Q: The target is DsrH protein from Bermanella, possibly one domain of it, and the binder is a designed 93-residue miniprotein.
Target sequence: MSHSNNLHLVQRSPFTHSSLKDCLNVASENDSILLMQDGVFALQQSLNPKQAIYAIKADCLARGLDTNLQNVQYLSMDEMVTLCSQHKQSISWF
Starting binder sequence: HRKLRLYVVANEIDGRLNANAWVKYPDGRYEPARVFVEKTKKGRYDLRFEFLDDDGRLRTVPLDDFRSDDAAAIIVIDDDGRLRTTLFPRDNQ

Predicted structure:
């Protein structure tokens, strides 16, 4: 069943907010992390969580960030909607 | 005559709706929209969305304003995890 795990939408920079830290403290190993808005600045850190890492491509481009890191799947907003449908629920972290 | 596209993802768990929304602007940029959720006496949900329009003005718009033929997508995932889409042209099945 494709809806067994949570998708975490992290929308604030780890440099200004604890949103990613708080998310990682509660996320299950089988959950997924989607970086959006300023949350994409997390990609400037060395990230090695067990969870799958996604990022909104447009948010990365708007901030001058790489869109070709090998451990990150870059998505359009339409693909984000599809990803949300593949999880049990979506949880936003601001 | 620019059109804004609203993306909404909502989860209904134990009769509560948790919703996230974003507005996509004609230039491809998107920004979060604040979602106001009000549950009626019959357990239905009224949704309104607050966002900056293309002129930079703060607007609060009910869901019904986005149910026209405008390019908006809404996904609702119910307690059983089943996907429903309520707006054209999303195929989120």
């Amino acid at each position: 069943m494709s809806h067994s795990n949570n998708l975490h939408l992290v929308q604030r920079s780890p440099f200004t907010h604890s949103s990613l830290k708080d998310c990682l403290n509660v996320a299950s190993e089988n959950d997924s992390i989607l970086l959006m808005q300023d949350g994409v600045f997390a990609l400037q850190q060395s990230l090695n969580p067990k969870q799958a890492i996604y990022a909104i491509k447009a948010d990365c481009l708007a901030r001058g960030l790489d869109t070709n890191l090998q451990n990150v799947q870059y998505l359009s907003m339409d693909e984000m909607v599809t990803l949300c449908s593949q999880h049990k629920q979506s949880i936003s972290w601001f | 005559h620019r059109k804004l596209r609203l993306y909404v993802v909502a989860n209904e768990i134990d009769g509560r709706l948790n919703a996230n929304a974003w507005v996509k602007y004609p230039d491809g940029r998107y920004e979060p929209a604040r979602v106001f959720v009000e549950k009626t006496k019959k357990g239905r949900y009224d949704l309104r969305f607050e966002f900056l329009d293309d002129d930079g003005r703060l607007r609060t718009v009910p869901l019904d304003d986005f149910r026209s033929d405008d390019a908006a997508a809404i996904i609702v995932i119910d307690d059983d995890g089943r996907l429903r889409t309520t707006l054209f042209p999303r195929d989120n099945q």
All structures and effects discussed here are computed, with each predicted complex judged at its binding interface; nothing is measured. The first mutant combines Tyr30→Leu + Asp80→Glu. Tyr30 lies on a binder strand against the target's Met77, while Asp80, in a loop, has no steady target contact. What happens?

A: The mutant is expected to be a weaker binder, so the running best remains the starting design. Neither new residue is placed reliably enough for its contacts to be read. Leucine lacks tyrosine's aromatic ring and hydroxyl, which may matter beside Met77, but the two mutations are not separated.

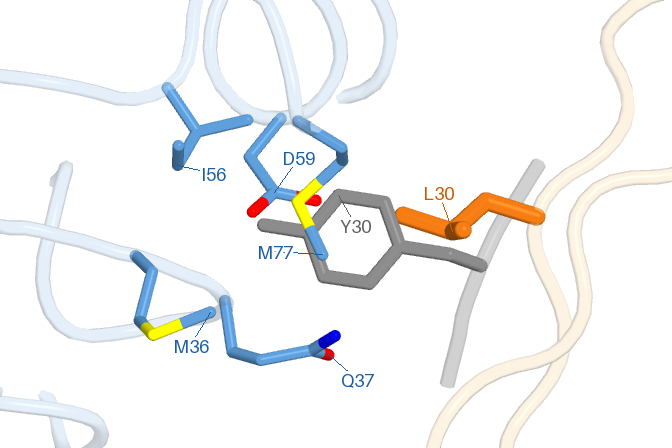
Tyr30→Leu, with the old side chain in gray, the new one in orange and the target's Met36, Gln37, Ile56, Asp59 and Met77 in blue. The close-ups each come from a single predicted structure, whose polar contacts are dashed; only those that persist from model to model count as bonds in the text.

Q: Next is Arg90→Lys, in a loop near the binder's end. Arg90 only grazes the target's Asp78. Does the swap matter?

A: It is predicted to be tolerated, with essentially no change, and Arg90 stays in the running best. Lys90 has no dependable placement in the model. Both side chains are positively charged, and the original contact is slight, so little may be at stake here.

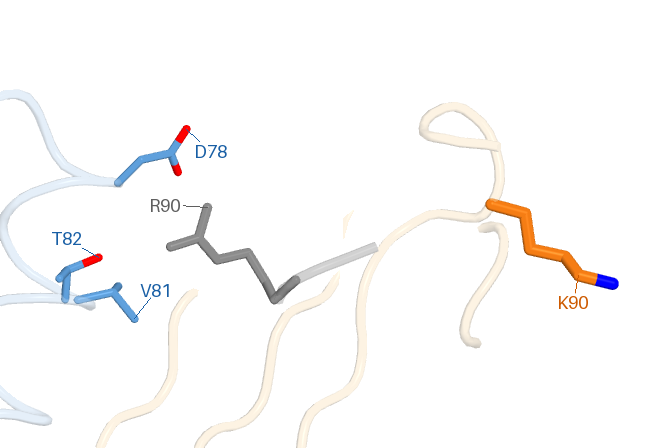
Arg90→Lys, laid onto the earlier design's pose, with the target's Asp78, Val81 and Thr82.

Q: Now Asn18→Ile + Lys24→Glu, both on the binder's second strand. Neither original residue has a steady target contact. What does the model say?

A: The modelled interaction gets much stronger, and both mutations are carried forward. Ile18 lightly touches the target's Gln89, while Glu24 still reaches nothing. Elsewhere, the binder's Asn11 and Asn20 gain hydrogen bonds to the backbone of the target's Lys88 and Ser90, and Pro32 meets Phe94. Against that, Tyr7 loses its contacts with Asp78, and Leu83 loses Ser85. Greasy Ile18 may help at the interface edge, but the pair cannot be divided into separate contributions.

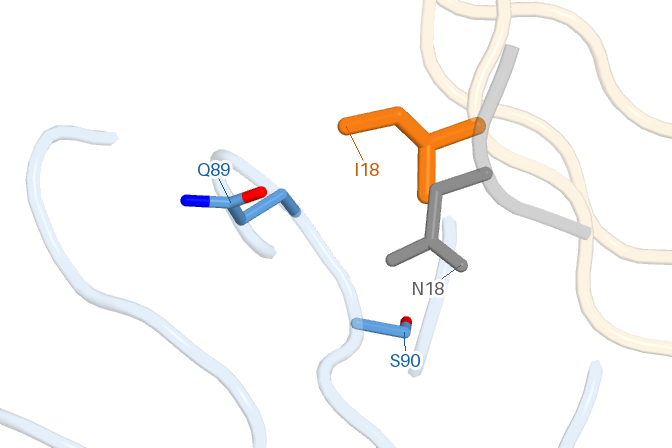
Asn18→Ile, with the target's Gln89 and Ser90.

Q: On that new running best, consider Ile77→Leu. Ile77, on the seventh strand, lightly touches the target's Cys84, Ser85 and His87.

A: This mutant is also expected to be a much stronger binder, and Leu77 joins the running best. Leu77 itself has no steady target contact, but the binder settles differently. Its Tyr7 now lies against Asp78 and Val81 and hydrogen-bonds to Asp78. In exchange, Asn11 and Asn20 lose the backbone hydrogen bonds to Lys88 and Ser90, and Trp22 leaves Leu9. The two side chains are equally greasy but differently shaped, so the benefit is probably indirect, through the new placement.

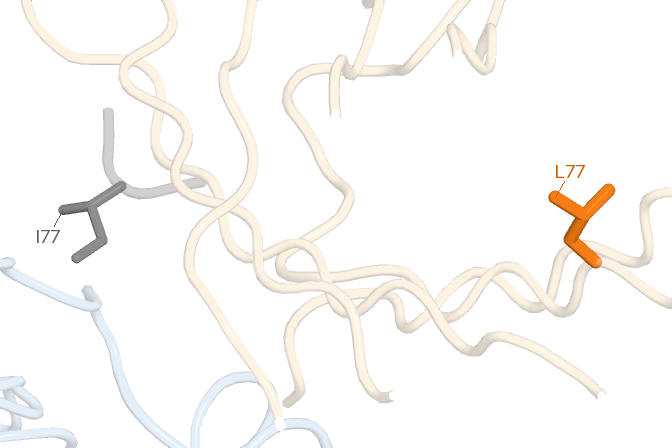
Ile77→Leu, with the old binder laid onto the new pose; no target residue is close enough to be drawn.

Q: What about Phe88→Tyr on the eighth strand, where Phe88 rests against the target's Val81?

A: It is strongly disfavored by the calculation, and Phe88 stays. Tyr88 has no steady target contact, and the binder shifts: Val9 trades the target's Met80 for Val81, and Tyr7 loses its hydrogen bond to Asp78. The mutation adds only a hydroxyl, so a likely reason is that this polar group sits poorly beside greasy Val81.

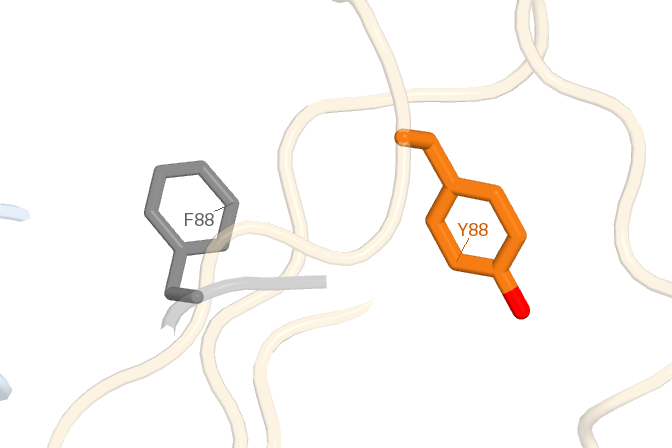
Phe88→Tyr, with the old binder laid onto the new pose; no target residue is close enough to be drawn.

Q: Ala72→Leu enlarges another residue that touches Val81, this time on the seventh strand. How does it fare?

A: The model makes it much less likely to bind, so the running best keeps Ala72. Yet Leu72 touches more of the target: Val81, Cys84 and Ser85. Meanwhile the binder's Ala71 loses Ser85, and Arg90 moves from Lys88 to Gln89 and Ser90. The larger side chain may crowd its neighbors, making the extra contact a poor bargain.

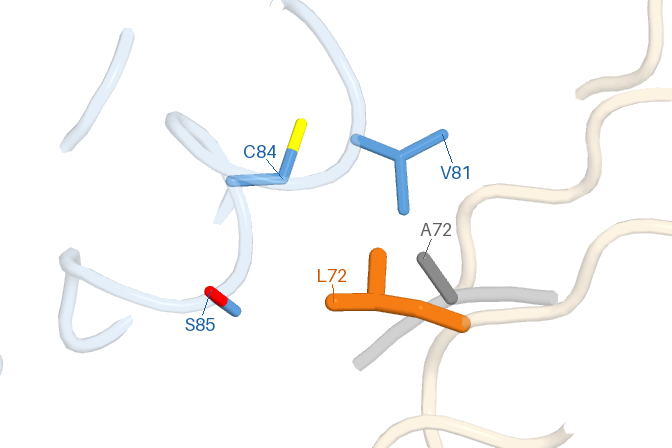
Ala72→Leu, with the target's Val81, Cys84 and Ser85.

Q: Consider Trp22→His + Asp91→Ile. Trp22, on the second strand, covers the target's Met36, Met77 and Met80. Asp91, in a loop, pairs backbone to backbone with Ser85.

A: The pair is predicted to be severely damaging and is not kept. His22 still meets Met36 and Met77 but loses Met80. Ile91 keeps the backbone hydrogen bond and adds contact with Gln86. Histidine's smaller, more polar ring probably covers the methionines less well, though the pairing leaves the share of each mutation unknown.

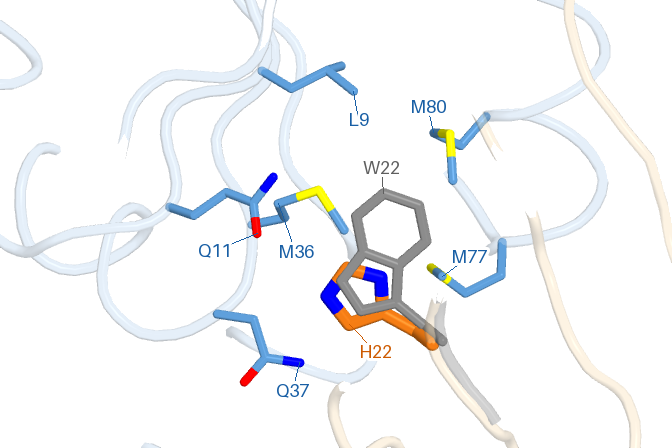
Trp22→His, with the target's Leu9, Gln11, Met36, Gln37, Met77 and Met80.

Q: The next mutant is Tyr7→Leu + Arg67→Lys. Tyr7, on the first strand, touches the target's Met77, Asp78 and Val81 and hydrogen-bonds to Asp78. Arg67 has no steady target contact.

A: The modelled interaction gets much weaker, and the running best is unchanged. Leu7 keeps only Met77, Lys67 still touches nothing, and the binder shifts. Leucine cannot replace tyrosine's hydrogen bond to Asp78, a plausible part of the loss, although the mutations were not tested apart.

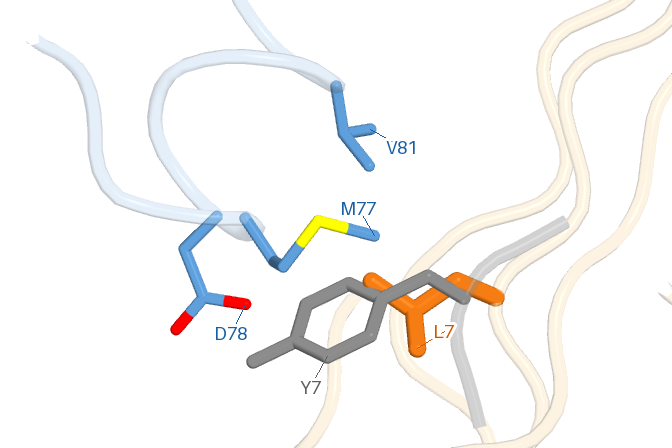
Tyr7→Leu, with the target's Met77, Asp78 and Val81.

Q: Arg5→Phe also concerns Asp78: Arg5, on the first strand, forms a salt bridge with it. Can an aromatic residue stand in?

A: Not according to the prediction, which makes this a much weaker binder; Arg5 remains. Phe5 has no steady target contact, and in the shifted pose Tyr7 loses its hydrogen bond to Asp78 as well. Phenylalanine has no charge to offer the negative aspartate, which probably explains much of the drop.

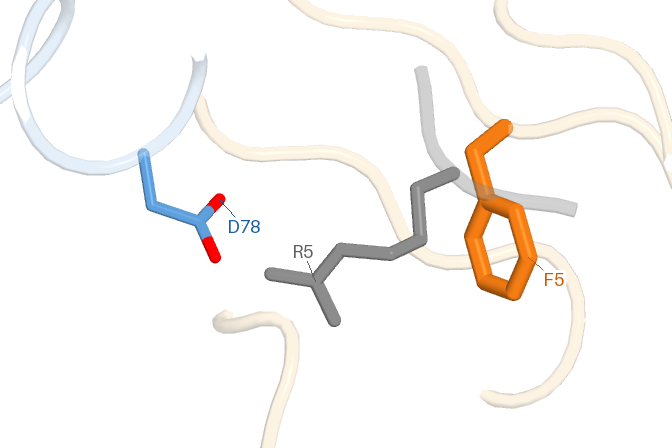
Arg5→Phe, with the target's Asp78.

Q: Tyr30 comes up again, now as Tyr30→Trp. In the running best it touches the target's Met36, Gln37, Asp59 and Met77 and hydrogen-bonds to Asp59.

A: The mutant is less likely to bind, by the model, so Tyr30 is retained. Trp30 keeps the hydrogen bond and its contacts with Asp59 and Met77, but exchanges Met36 and Gln37 for Ile56 and Ala58. The bulkier ring system may simply fit this spot less well.

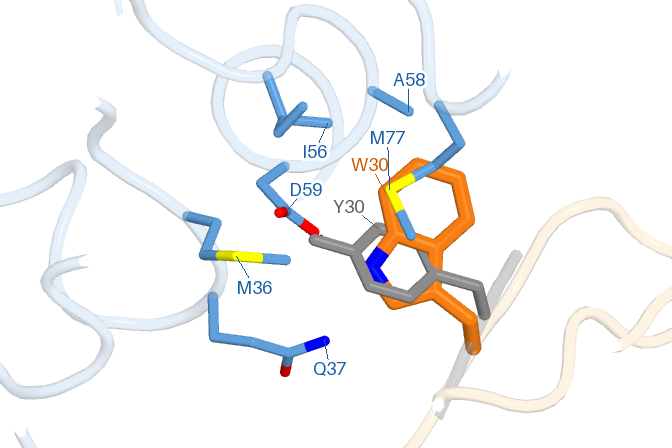
Tyr30→Trp, with the target's Met36, Gln37, Ile56, Ala58, Asp59 and Met77.

Q: How about Ala71→Val on the seventh strand, where Ala71 sits against the target's Ser85?

A: It is disfavored by the calculation, and the alanine stays. Val71 has no steady target contact. The binder shifts, costing Arg5 its salt bridge with Asp78 and Tyr7 its packing against that same residue. Valine's extra bulk may be what prevents the earlier close approach.

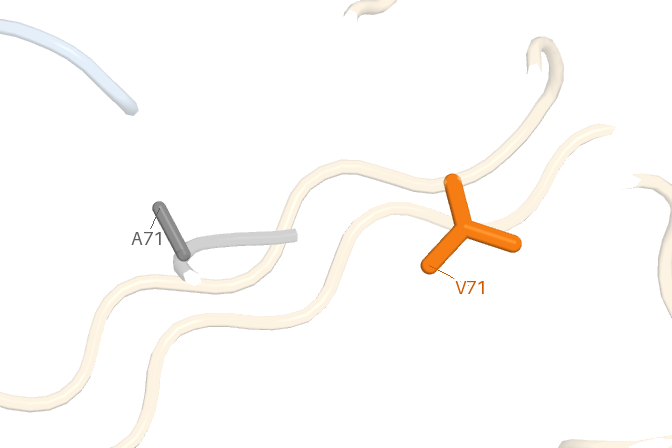
Ala71→Val, with the old binder laid onto the new pose; no target residue is close enough to be drawn.

Q: Asp64→Pro falls on the sixth strand, where Asp64 has no steady target contact. Does proline upset anything?

A: It is predicted to be tolerated, leaving the interaction about level, so the mutation is not adopted. Pro64 makes no steady target contact either, and a position away from the interface plausibly has little direct influence on it.

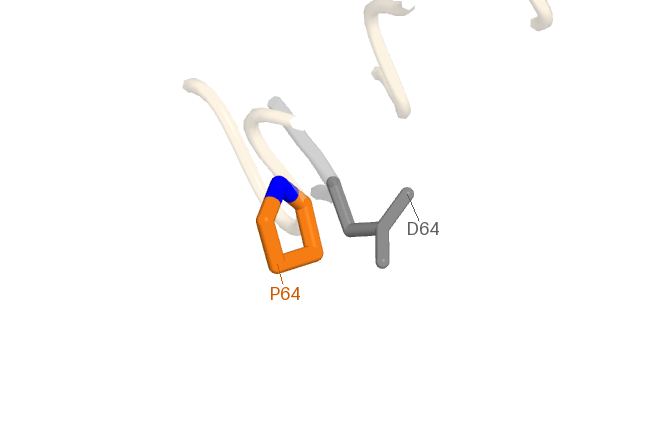
Asp64→Pro; no target residue is close enough to be drawn.

Q: Gly28→Arg puts a long, charged side chain on the third strand, where Gly28 has no steady target contact.

A: The prediction is for a much weaker binder, and Gly28 stays. Arg28 does not steadily touch the target either, yet the binder shifts, and Tyr7 loses Val81 and its hydrogen bond to Asp78. The contacts do not show why a mutation here has such reach.

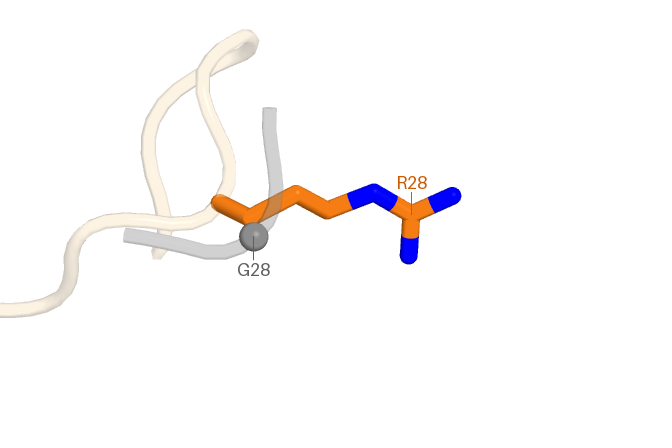
Gly28→Arg; no target residue is close enough to be drawn.

Q: Back to position 90, with Arg90→His. In the running best Arg90 lies against the target's Lys88 and hydrogen-bonds to the backbone of His87 and Lys88.

A: This mutation is predicted to be highly damaging, so Arg90 is kept. His90 has no steady target contact, and the shifted binder also loses Tyr7's hydrogen bond to Asp78. Histidine is shorter than arginine and may not reach the same backbone.

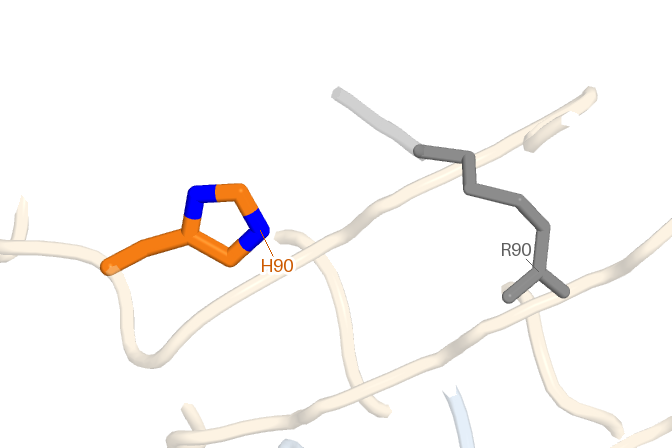
Arg90→His, with the old binder laid onto the new pose; no target residue is close enough to be drawn.

Q: Then Pro89→Asn + Arg90→Asp. Pro89 only brushes the target's Ser85; Arg90 has the contacts just described.

A: The modelled interaction gets weaker, and neither mutation is kept. Both new residues lack steady target contacts, and Tyr7 again loses its hydrogen bond to Asp78 as the binder shifts. Aspartate is shorter than arginine and reverses its charge, a likely handicap near Lys88, but Pro89→Asn may contribute too.

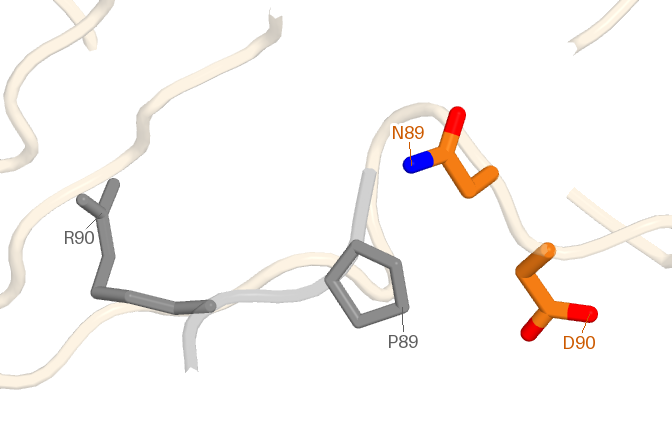
Pro89→Asn + Arg90→Asp, with the old binder laid onto the new pose; no target residue is close enough to be drawn.

Q: Ala71→Gln offers a polar side chain where Ala71 touches Ser85. Does that help?

A: The mutant is expected to be a weaker binder, so Ala71 stays. Gln71 does gain a hydrogen bond to the backbone of the target's His87, but Arg90 loses its own bond there and its packing against Lys88. The larger newcomer seems to displace a useful neighbor.

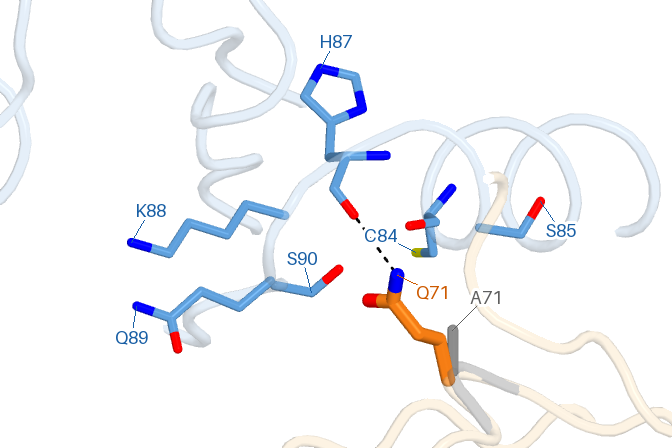
Ala71→Gln, with the target's Cys84, Ser85, His87, Lys88, Gln89 and Ser90.

Q: And Arg5→Ala + Arg90→Asn? Arg5 holds the salt bridge with Asp78, and Arg90 the backbone hydrogen bonds to His87 and Lys88.

A: The double mutant is disfavored, and the running best stands. Ala5 has no steady target contact; Asn90 keeps the hydrogen bond to Lys88's backbone but not the one to His87. Losing two positive charges, one of them paired with Asp78, is a reasonable explanation, though the shares are unknown.

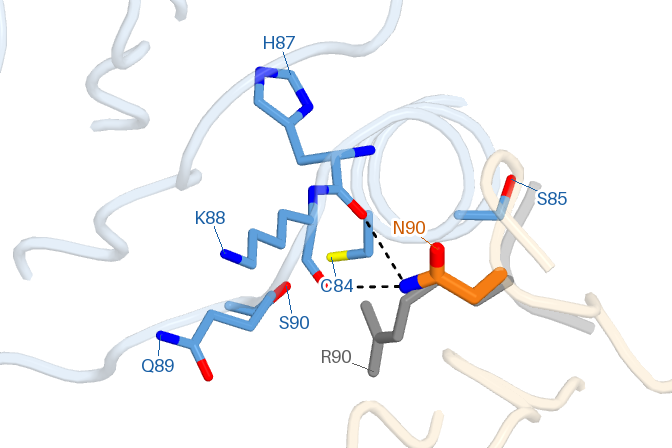
Arg90→Asn, with the target's Cys84, Ser85, His87, Lys88, Gln89 and Ser90.

Q: Which design is best overall?

A: The one carrying Asn18→Ile + Lys24→Glu + Ile77→Leu, which is predicted to bind far more strongly than the starting design.
Best binder sequence: HRKLRLYVVANEIDGRLIANAWVEYPDGRYEPARVFVEKTKKGRYDLRFEFLDDDGRLRTVPLDDFRSDDAAAIIVLDDDGRLRTTLFPRDNQ

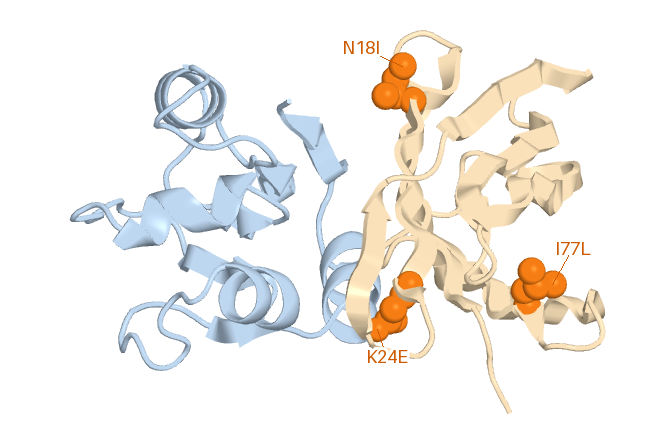
The whole complex, with the target in pale blue, the binder in pale orange and the side chains that differ from the start as orange spheres.

Q: What, then, does this target want from a binder?

A: The predictions favor a positive residue at 5 and a tyrosine at 7, both serving the target's Asp78. Arg5→Phe fails alone; the evidence at 7 comes from a double mutant. Against the methionines, they favor a broad aromatic at 22, again judged only from a pair, and tyrosine at 30, where tryptophan alone does worse.

Around Val81 and Ser85, small residues are favored at 71 and 72, even when larger ones gain contacts, and a purely greasy phenylalanine is favored at 88. Arginine suits position 90 in the final pose. Histidine alone does much worse there, and asparagine and aspartate do worse within pairs; lysine is neutral, but only in the starting design, where Arg90 does little.

Residues off the interface can matter too: leucine at 77 is strongly favored and arginine at 28 strongly disfavored, while proline at 64 is neutral. Ile18 and Glu24 are supported only together. Val9, Asn11, Asn20 and Ile74 also touch the target, but no mutation tests them. The main things to avoid are losing the partners of Asp78, adding bulk at 71 or 72, and judging a mutation by its own new contacts alone.